Interviewer: The starting design is a three-helix minibinder: SRRRRERRSRFVQFLRAYIAGEPSPELSPEQREMKSIFETFTEEELRRLLAALEEIEREEAAQ

Its target is a response regulatory domain-containing protein: MEFVHPLEPILIIDDTKSSRDYLNQILTDLGYEDILECEDFDCAKPLLSEKSPKVIFLDVEIPDSEGSDILTYINNRYPHIHVVICFGHNSFENVENTWELGAKGVIAKPFNVQKVDTVMKRLELIE

The predicted pose of the binder on its target:
Amino acid sequence: MEFVHPLEPILIIDDTKSSRDYLNQILTDLGYEDILECEDFDCAKPLLSEKSPKVIFLDVEIPDSEGSDILTYINNRYPHIHVVICFGHNSFENVENTWELGAKGVIAKPFNVQKVDTVMKRLELIE
Amino acid sequence: SRRRRERRSRFVQFLRAYIAGEPSPELSPEQREMKSIFETFTEEELRRLLAALEEIEREEAAQ
């Protein structure tokens, strides 16, 4: 039997390649191995059922979609998935609302190891 | 709604106290959740967050 980390697979949804690459590297440095990436929700949507991610890092500024609509969709259809919302500084007015809608974590960009580690450790306690 | 505005007001009040270093050692379950959010923000990011939410409250008060 192969060990499966209880918070894997992890799915990153962000349309900016440098942001995805950096977050992936941070997660890898923290010891996570099964990391999936999408640039938009059309890519991510089939993966919700096909790969059963346990944690989603969702950028709030995905083109053609509102992050709150995506969060609501996931929470209604896949309530077991922990959604972490990632905010640029120009989107901070939405932080309280996404917490209200049931996000399990919030990270302000830019990412760093400390921010990601804090969130993932908190999620491990919920799991 | 009124309930949502009241929740935002509690969030802003607690954020303000958190930045000032004044939170009570006894935290409600709601305040523990809010604190967990604030812990992933730097001090400058918390000040920006507070400013953004206070702007929303000012706009609502002007309606």

How does the binder sit?

Designer: All structures and outcomes here are computed, not measured. Residues we mention above 63 are the target's; the rest are the binder's. In helix 1, Arg7 pairs with Glu100. In helix 2, Glu33 and Ile37 meet Trp99. The following loop sets Thr40 and Phe41 against strand residue Val106, and helix 3 covers Phe92 and Val95. This is our first reference.

Interviewer: What about serine 9 to alanine, threonine 40 to alanine and leucine 49 to glutamine?

Designer: Ser9 has no lasting contact, Thr40 hydrogen-bonds to Val106's backbone, and Leu49, in helix 3, rests on Phe92 and Val95. The variant is predicted to be strongly deleterious, with no reliable pose. Losing the threonine may contribute, but no change is isolated.

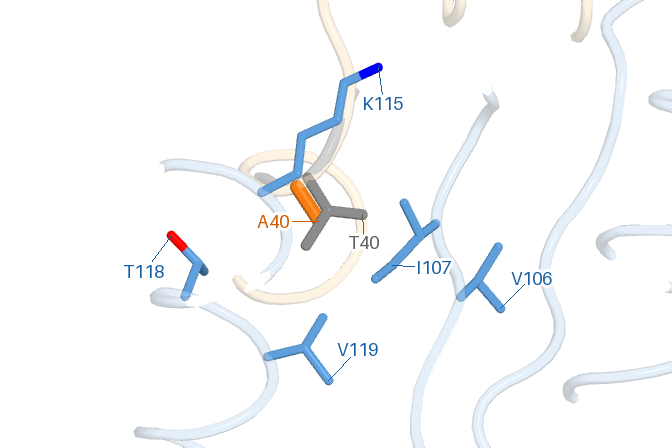
Threonine 40 (gray) to alanine (orange), overlaid on the reference pose, with target Val106, Thr118 and Val119 (blue). The close-ups each come from a single predicted structure, whose polar contacts are dashed; only those that persist from model to model count as bonds in the text.

Interviewer: Glutamine 13 to alanine and serine 36 to glycine?

Designer: Only Ser36 touches the target, at Arg122. The pair is predicted to be neutral and is dropped. Gly36's backbone hydrogen-bonds to Arg122, perhaps making up for the lost side chain.

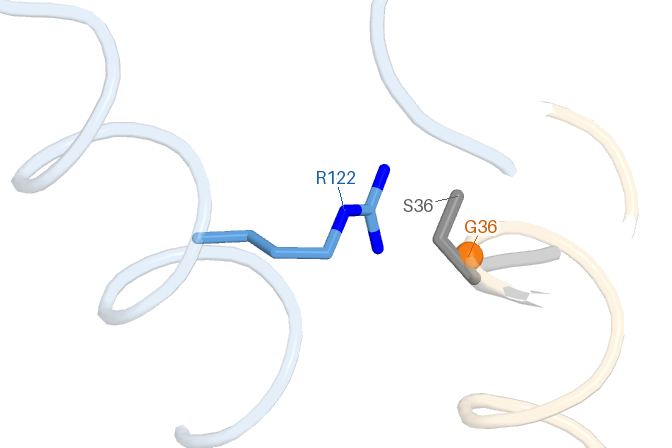
Serine 36 to glycine, beside target Arg122.

Interviewer: Arginine 4 to alanine and leucine 49 to lysine?

Designer: Arg4 grazes Asn97, while Leu49 covers Phe92 and Val95. This is computed to be very unfavorable, and the binder's placement becomes uncertain. A charge on that nonpolar patch is plausibly costly.

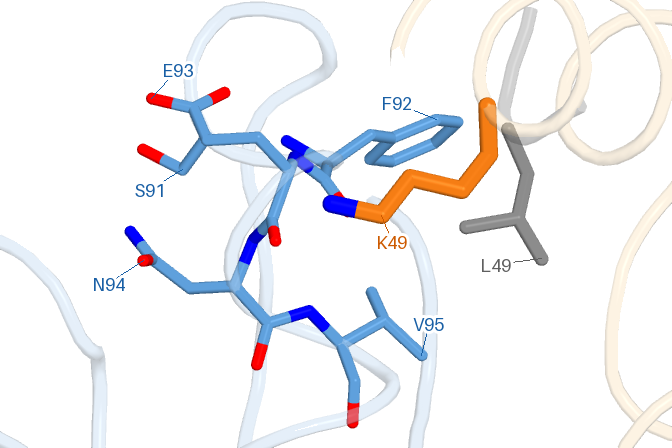
Leucine 49 to lysine, overlaid on the reference pose near target Phe92 and Val95.

Interviewer: Lysine 35 to glutamine, serine 36 to glycine and leucine 49 to glutamine?

Designer: Lys35 has no steady partner, Ser36 meets Arg122, and Leu49 covers the same patch. The variant is expected to enhance affinity greatly and becomes the reference. Gln49 keeps the packing and hydrogen-bonds to the backbone of Glu93 and Val95. Its uncharged amide probably helps by satisfying backbone groups that leucine cannot, though the other changes may contribute.

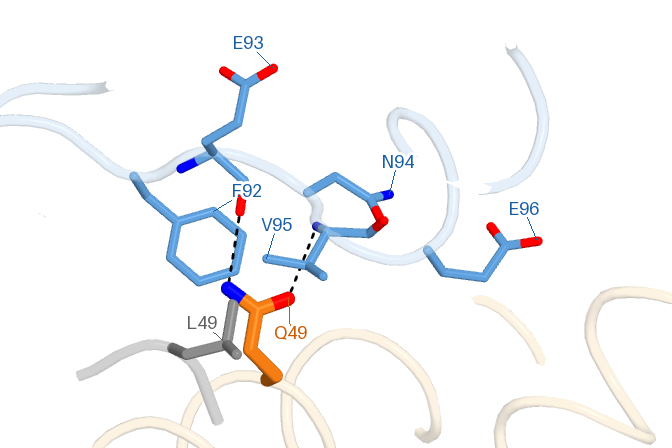
Leucine 49 to glutamine, with target Phe92, Glu93 and Val95.

Interviewer: Arginine 7 to asparagine, glutamate 33 to aspartate and glycine 36 to glutamate?

Designer: Arg7 forms a salt bridge with Glu100, Glu33 hydrogen-bonds to Trp99, and Gly36 brushes Arg122. These changes are predicted to be highly deleterious. No dependable pose emerges; the shorter side chains at 7 and 33 may miss their partners.

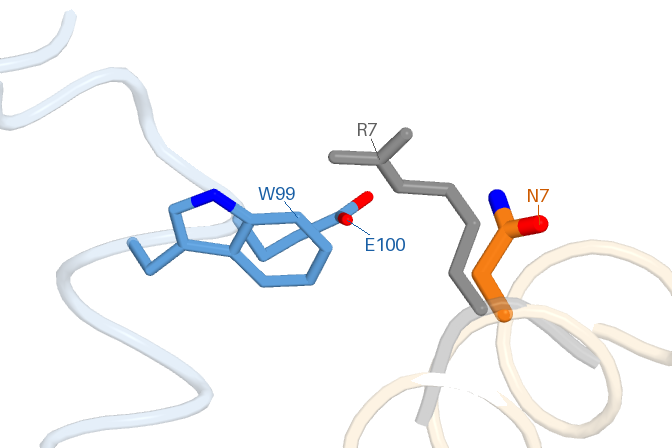
Arginine 7 to asparagine, overlaid on the reference pose near target Trp99 and Glu100.

Interviewer: Methionine 34 to leucine and leucine 53 to arginine?

Designer: Met34 lies against Trp99, and Leu53 against Glu96. The pair is computed to be unfavorable. Leu34 still meets Trp99 and Arg53 gains a salt bridge to Glu96, so the contacts don't explain the loss.

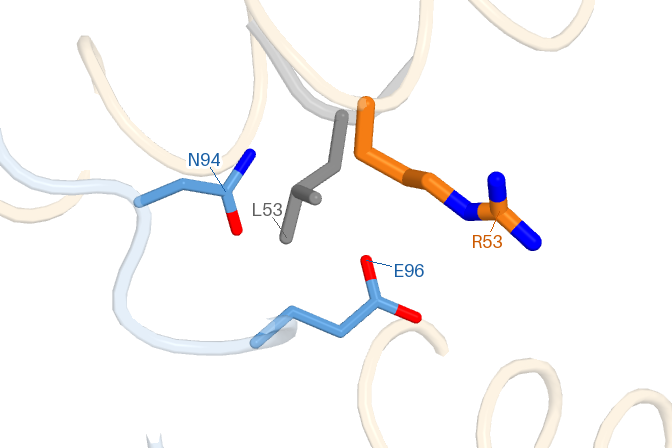
Leucine 53 to arginine, with target Asn94 and Glu96.

Interviewer: Glycine 36 to alanine and glutamine 49 to leucine?

Designer: Gly36 skims Arg122, and Gln49 bonds to Glu93 and Val95. This is expected to reduce affinity. Ala36 leans on Arg122 and Leu49 keeps the nonpolar contacts, but the backbone hydrogen bonds vanish, which is the likely cost.

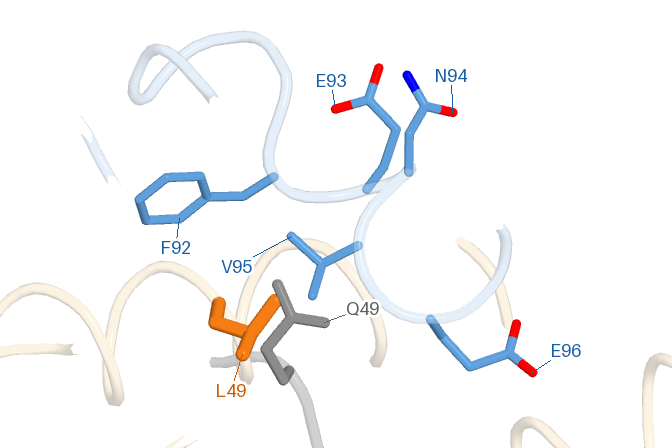
Glutamine 49 to leucine, with target Phe92, Glu93 and Val95.

Interviewer: Arginine 7 to valine and isoleucine 37 to threonine?

Designer: Arg7 engages Trp99 and Glu100, while Ile37 sits on Gly105 and Val106. The variant is computed to be strongly unfavorable. Thr37 hydrogen-bonds to Val106's backbone, but the binder shifts, losing the Arg7 salt bridge and Glu33's bond to Trp99. The new bond apparently cannot compensate.

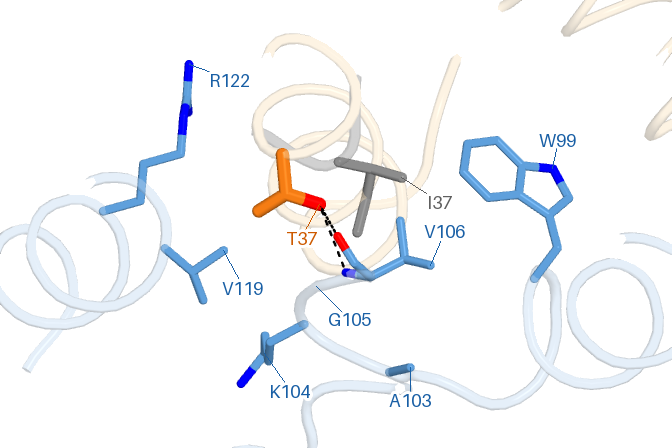
Isoleucine 37 to threonine, with target Gly105, Val106 and Val119.

Interviewer: Phenylalanine 11 to tryptophan and glutamine 49 to leucine?

Designer: Phe11, in helix 1, touches Val95, Glu96 and Trp99; Gln49 holds the nearby target backbone. The pair is predicted to be deleterious. Trp11 keeps the same partners, so suspicion again falls on the hydrogen bonds lost at 49.

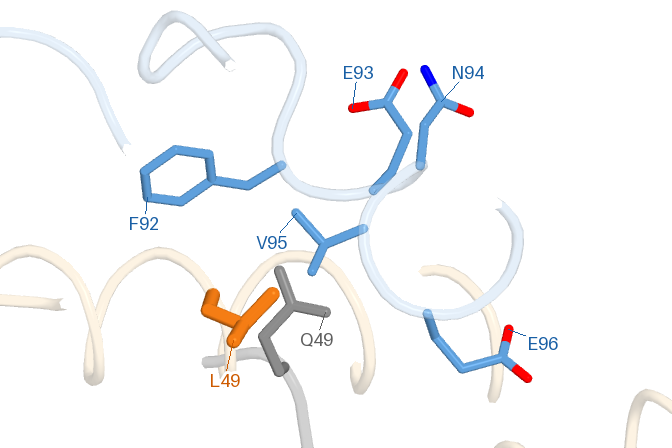
Glutamine 49 to leucine, beside target Phe92 through Glu96.

Interviewer: Glutamate 33 to tyrosine and isoleucine 37 to arginine?

Designer: Glu33 bonds to Trp99, and Ile37 covers Gly105 and Val106. This is expected to reduce affinity sharply, leaving no trustworthy pose. Arginine probably suits that nonpolar strand surface poorly, and tyrosine may forfeit the Trp99 bond.

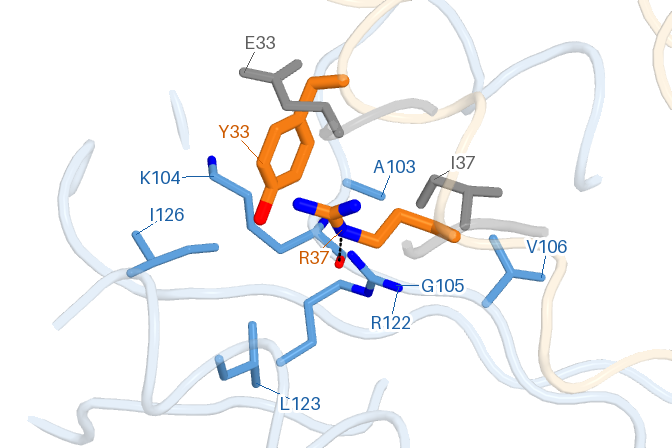
Isoleucine 37 to arginine and glutamate 33 to tyrosine, with target Gly105, Val106 and Arg122.

Interviewer: Glycine 36 to tryptophan, threonine 40 to tryptophan and isoleucine 56 to methionine?

Designer: Gly36 and Ile56 only graze Arg122 and Asn94, respectively. Thr40 bonds to Val106 and nestles against Lys115 and Thr118. The set is computed to be very unfavorable, without a settled pose. The large rings may simply not fit.

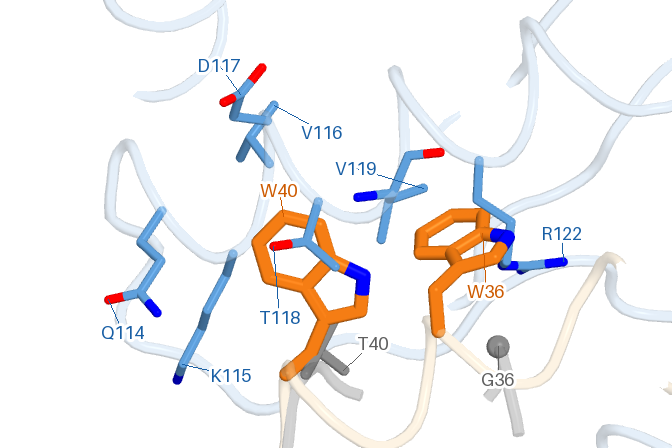
Threonine 40 and glycine 36 to tryptophan, overlaid on the reference pose near target Lys115, Thr118 and Arg122.

Interviewer: Phenylalanine 41 to isoleucine and isoleucine 56 to valine?

Designer: Phe41 contacts Phe87, Val95 and Val106, while Ile56 hardly reaches Asn94. The variant is predicted to be severely deleterious and cannot be placed reliably. Isoleucine branches close to the backbone, which might strain this loop.

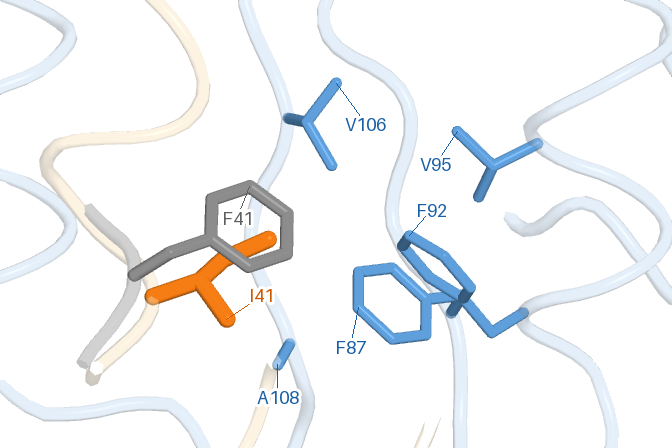
Phenylalanine 41 to isoleucine, with target Phe87, Val95 and Val106.

Interviewer: Proline 23 to valine and phenylalanine 41 to leucine?

Designer: Pro23, in a loop, has no steady contact; Phe41 occupies that same hydrophobic site. The pair is predicted to be beneficial and becomes the reference. Val23 stays off the target, and Leu41 keeps Val95 and Val106. Ile37 now reaches Val95 and Trp99, and Gln35 hydrogen-bonds to Arg122. Leucine, smaller than phenylalanine and branched farther out than isoleucine, may let helix 2 settle, although Val23 could matter too.

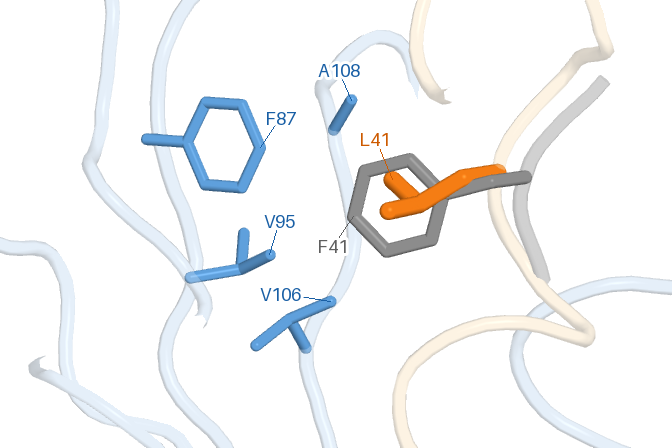
Phenylalanine 41 to leucine, with target Phe87, Val95 and Val106.

Interviewer: Glutamine 35 to arginine, isoleucine 37 to methionine and glutamine 49 to leucine?

Designer: Gln35 bonds to Arg122, Ile37 lies between Trp99 and Val106, and Gln49 holds Glu93 and Val95. This is expected to reduce affinity. Met37 reaches Thr98 and Ala103 but leaves Val95, and the hydrogen bonds from 35 and 49 disappear, probably outweighing the new packing.

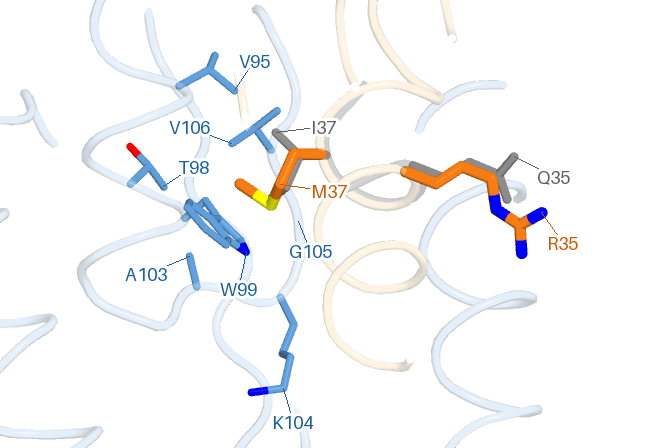
Isoleucine 37 to methionine and glutamine 35 to arginine, with target Thr98, Trp99 and Ala103.

Interviewer: Arginine 4 to valine, isoleucine 37 to tyrosine and glutamate 39 to aspartate?

Designer: In this reference, Arg4 pairs with Glu96 and Glu100, Glu39 pairs with Arg122, and Ile37 sits among Val95, Trp99 and Val106. The variant is computed to be highly unfavorable, with no convincing pose. Crowding at 37 and weakened charge pairing are both plausible causes.

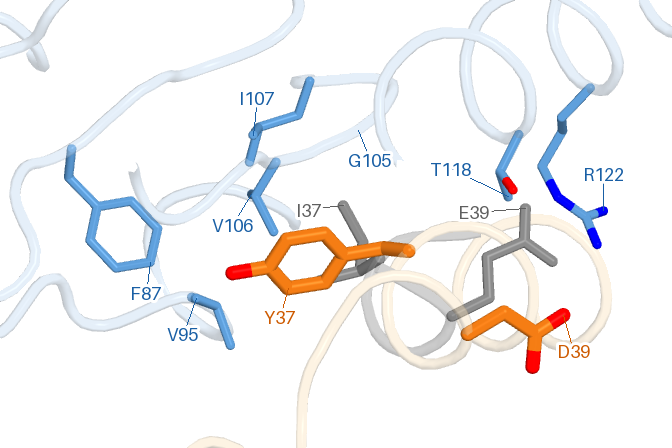
Isoleucine 37 to tyrosine and glutamate 39 to aspartate, overlaid on the reference pose near target Val106 and Arg122.

Interviewer: Arginine 4 to asparagine and isoleucine 37 to tyrosine?

Designer: Arg4 and Ile37 start with those same partners. This too is predicted to be strongly deleterious, with the pose unresolved. Keeping Glu39 is not enough, suggesting that the bulky tyrosine or the missing arginine is responsible.

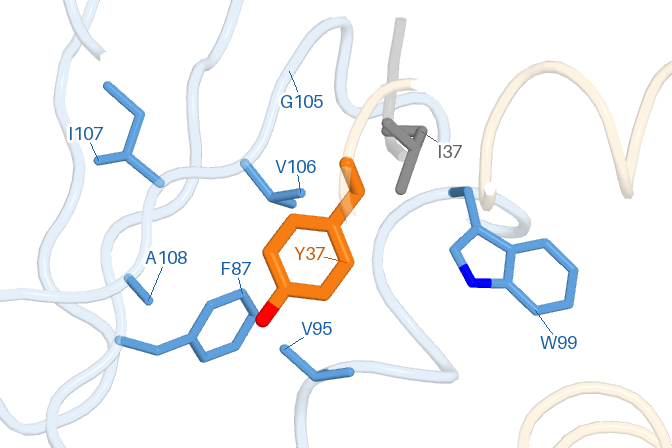
Isoleucine 37 to tyrosine, with target Val95, Trp99 and Val106.

Interviewer: Arginine 7 to glutamate, threonine 40 to tyrosine and leucine 41 to phenylalanine?

Designer: Arg7 pairs with Glu100, while Thr40 and Leu41 both engage Val106. The set is expected to reduce affinity greatly, and no clear pose forms. Earlier references accommodate Phe41, so repulsion from Glu100 and bulk at 40 seem the likelier causes.

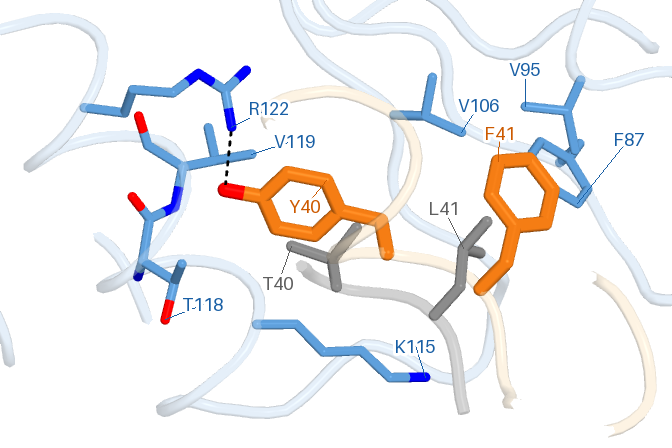
Threonine 40 to tyrosine and leucine 41 to phenylalanine, with target Val95, Val106 and Thr118.

Interviewer: Isoleucine 37 to methionine, glutamate 39 to proline and threonine 40 to glycine?

Designer: Ile37 and Thr40 meet Val106, and Glu39 meets Thr118 and Arg122. This is computed to be very unfavorable, with uncertain placement. Proline and glycine could unsettle the end of helix 2, besides removing polar side chains.

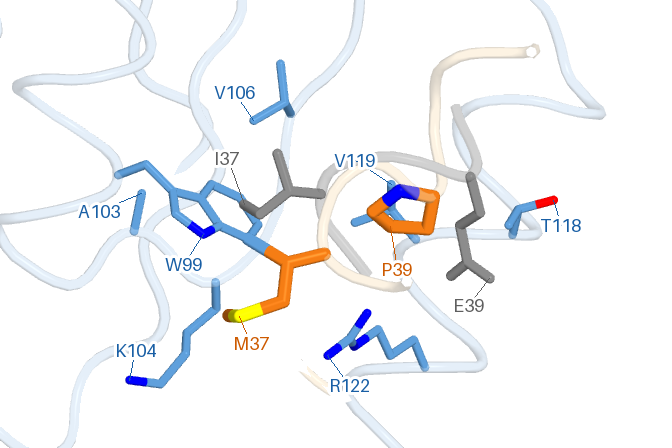
Isoleucine 37 to methionine and glutamate 39 to proline, with target Trp99, Thr118 and Arg122.

Interviewer: Arginine 7 to lysine, arginine 8 to lysine and isoleucine 37 to glycine?

Designer: Arg7 pairs with Glu100 and Arg8 with Glu96, while Ile37 fills the space beside Trp99. The variant is predicted to be severely deleterious and lacks a reliable pose. Lysine preserves the charges, so a cavity at 37 is the leading suspect.

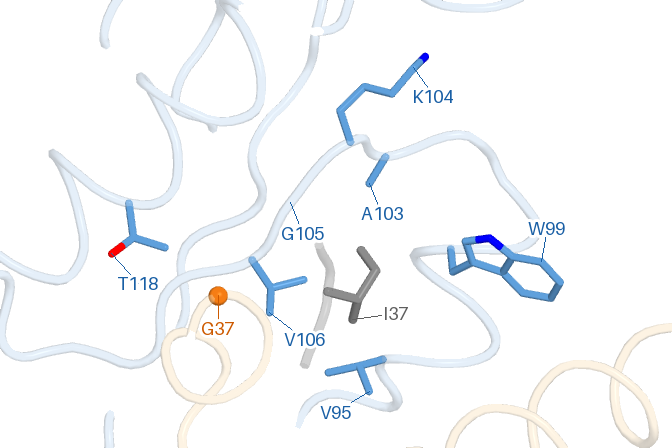
Isoleucine 37 to glycine, overlaid on the reference pose near target Val95, Trp99 and Val106.

Interviewer: Which design comes out best overall?

Designer: The one carrying Val23, Gln35, Gly36, Leu41 and Gln49. It has a confidently modelled interface and is computed to be far more favorable than the start: SRRRRERRSRFVQFLRAYIAGEVSPELSPEQREMQGIFETLTEEELRRQLAALEEIEREEAAQ

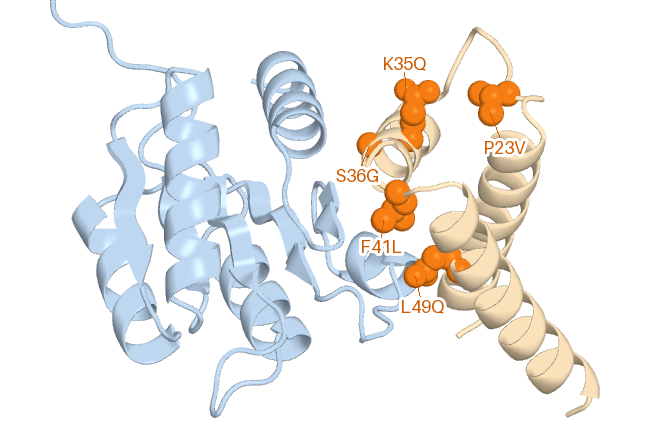
The final complex, with the target pale blue, the binder pale orange and side chains differing from the start as orange spheres.

Interviewer: So what does this target want from a binder?

Designer: The predictions favor medium-sized hydrophobic side chains at the center, Ile37 and Leu41, against Val95 and Val106. Beside them, they favor uncharged polar residues that bond to target backbone: Thr40 to Val106, and Gln49 to Glu93 and Val95. Around these, the preferred design sets arginines 4, 7 and 8 opposite Glu96 and Glu100, surrounds Trp99 with Phe11, Glu33 and Met34, and offers Gln35 and Glu39 to Arg122.

Because the changes come in groups, individual lessons remain inferences. Still, the predictions argue against replacing Ile37, Thr40 or Arg7, against isoleucine at 41, and against leucine or lysine at 49.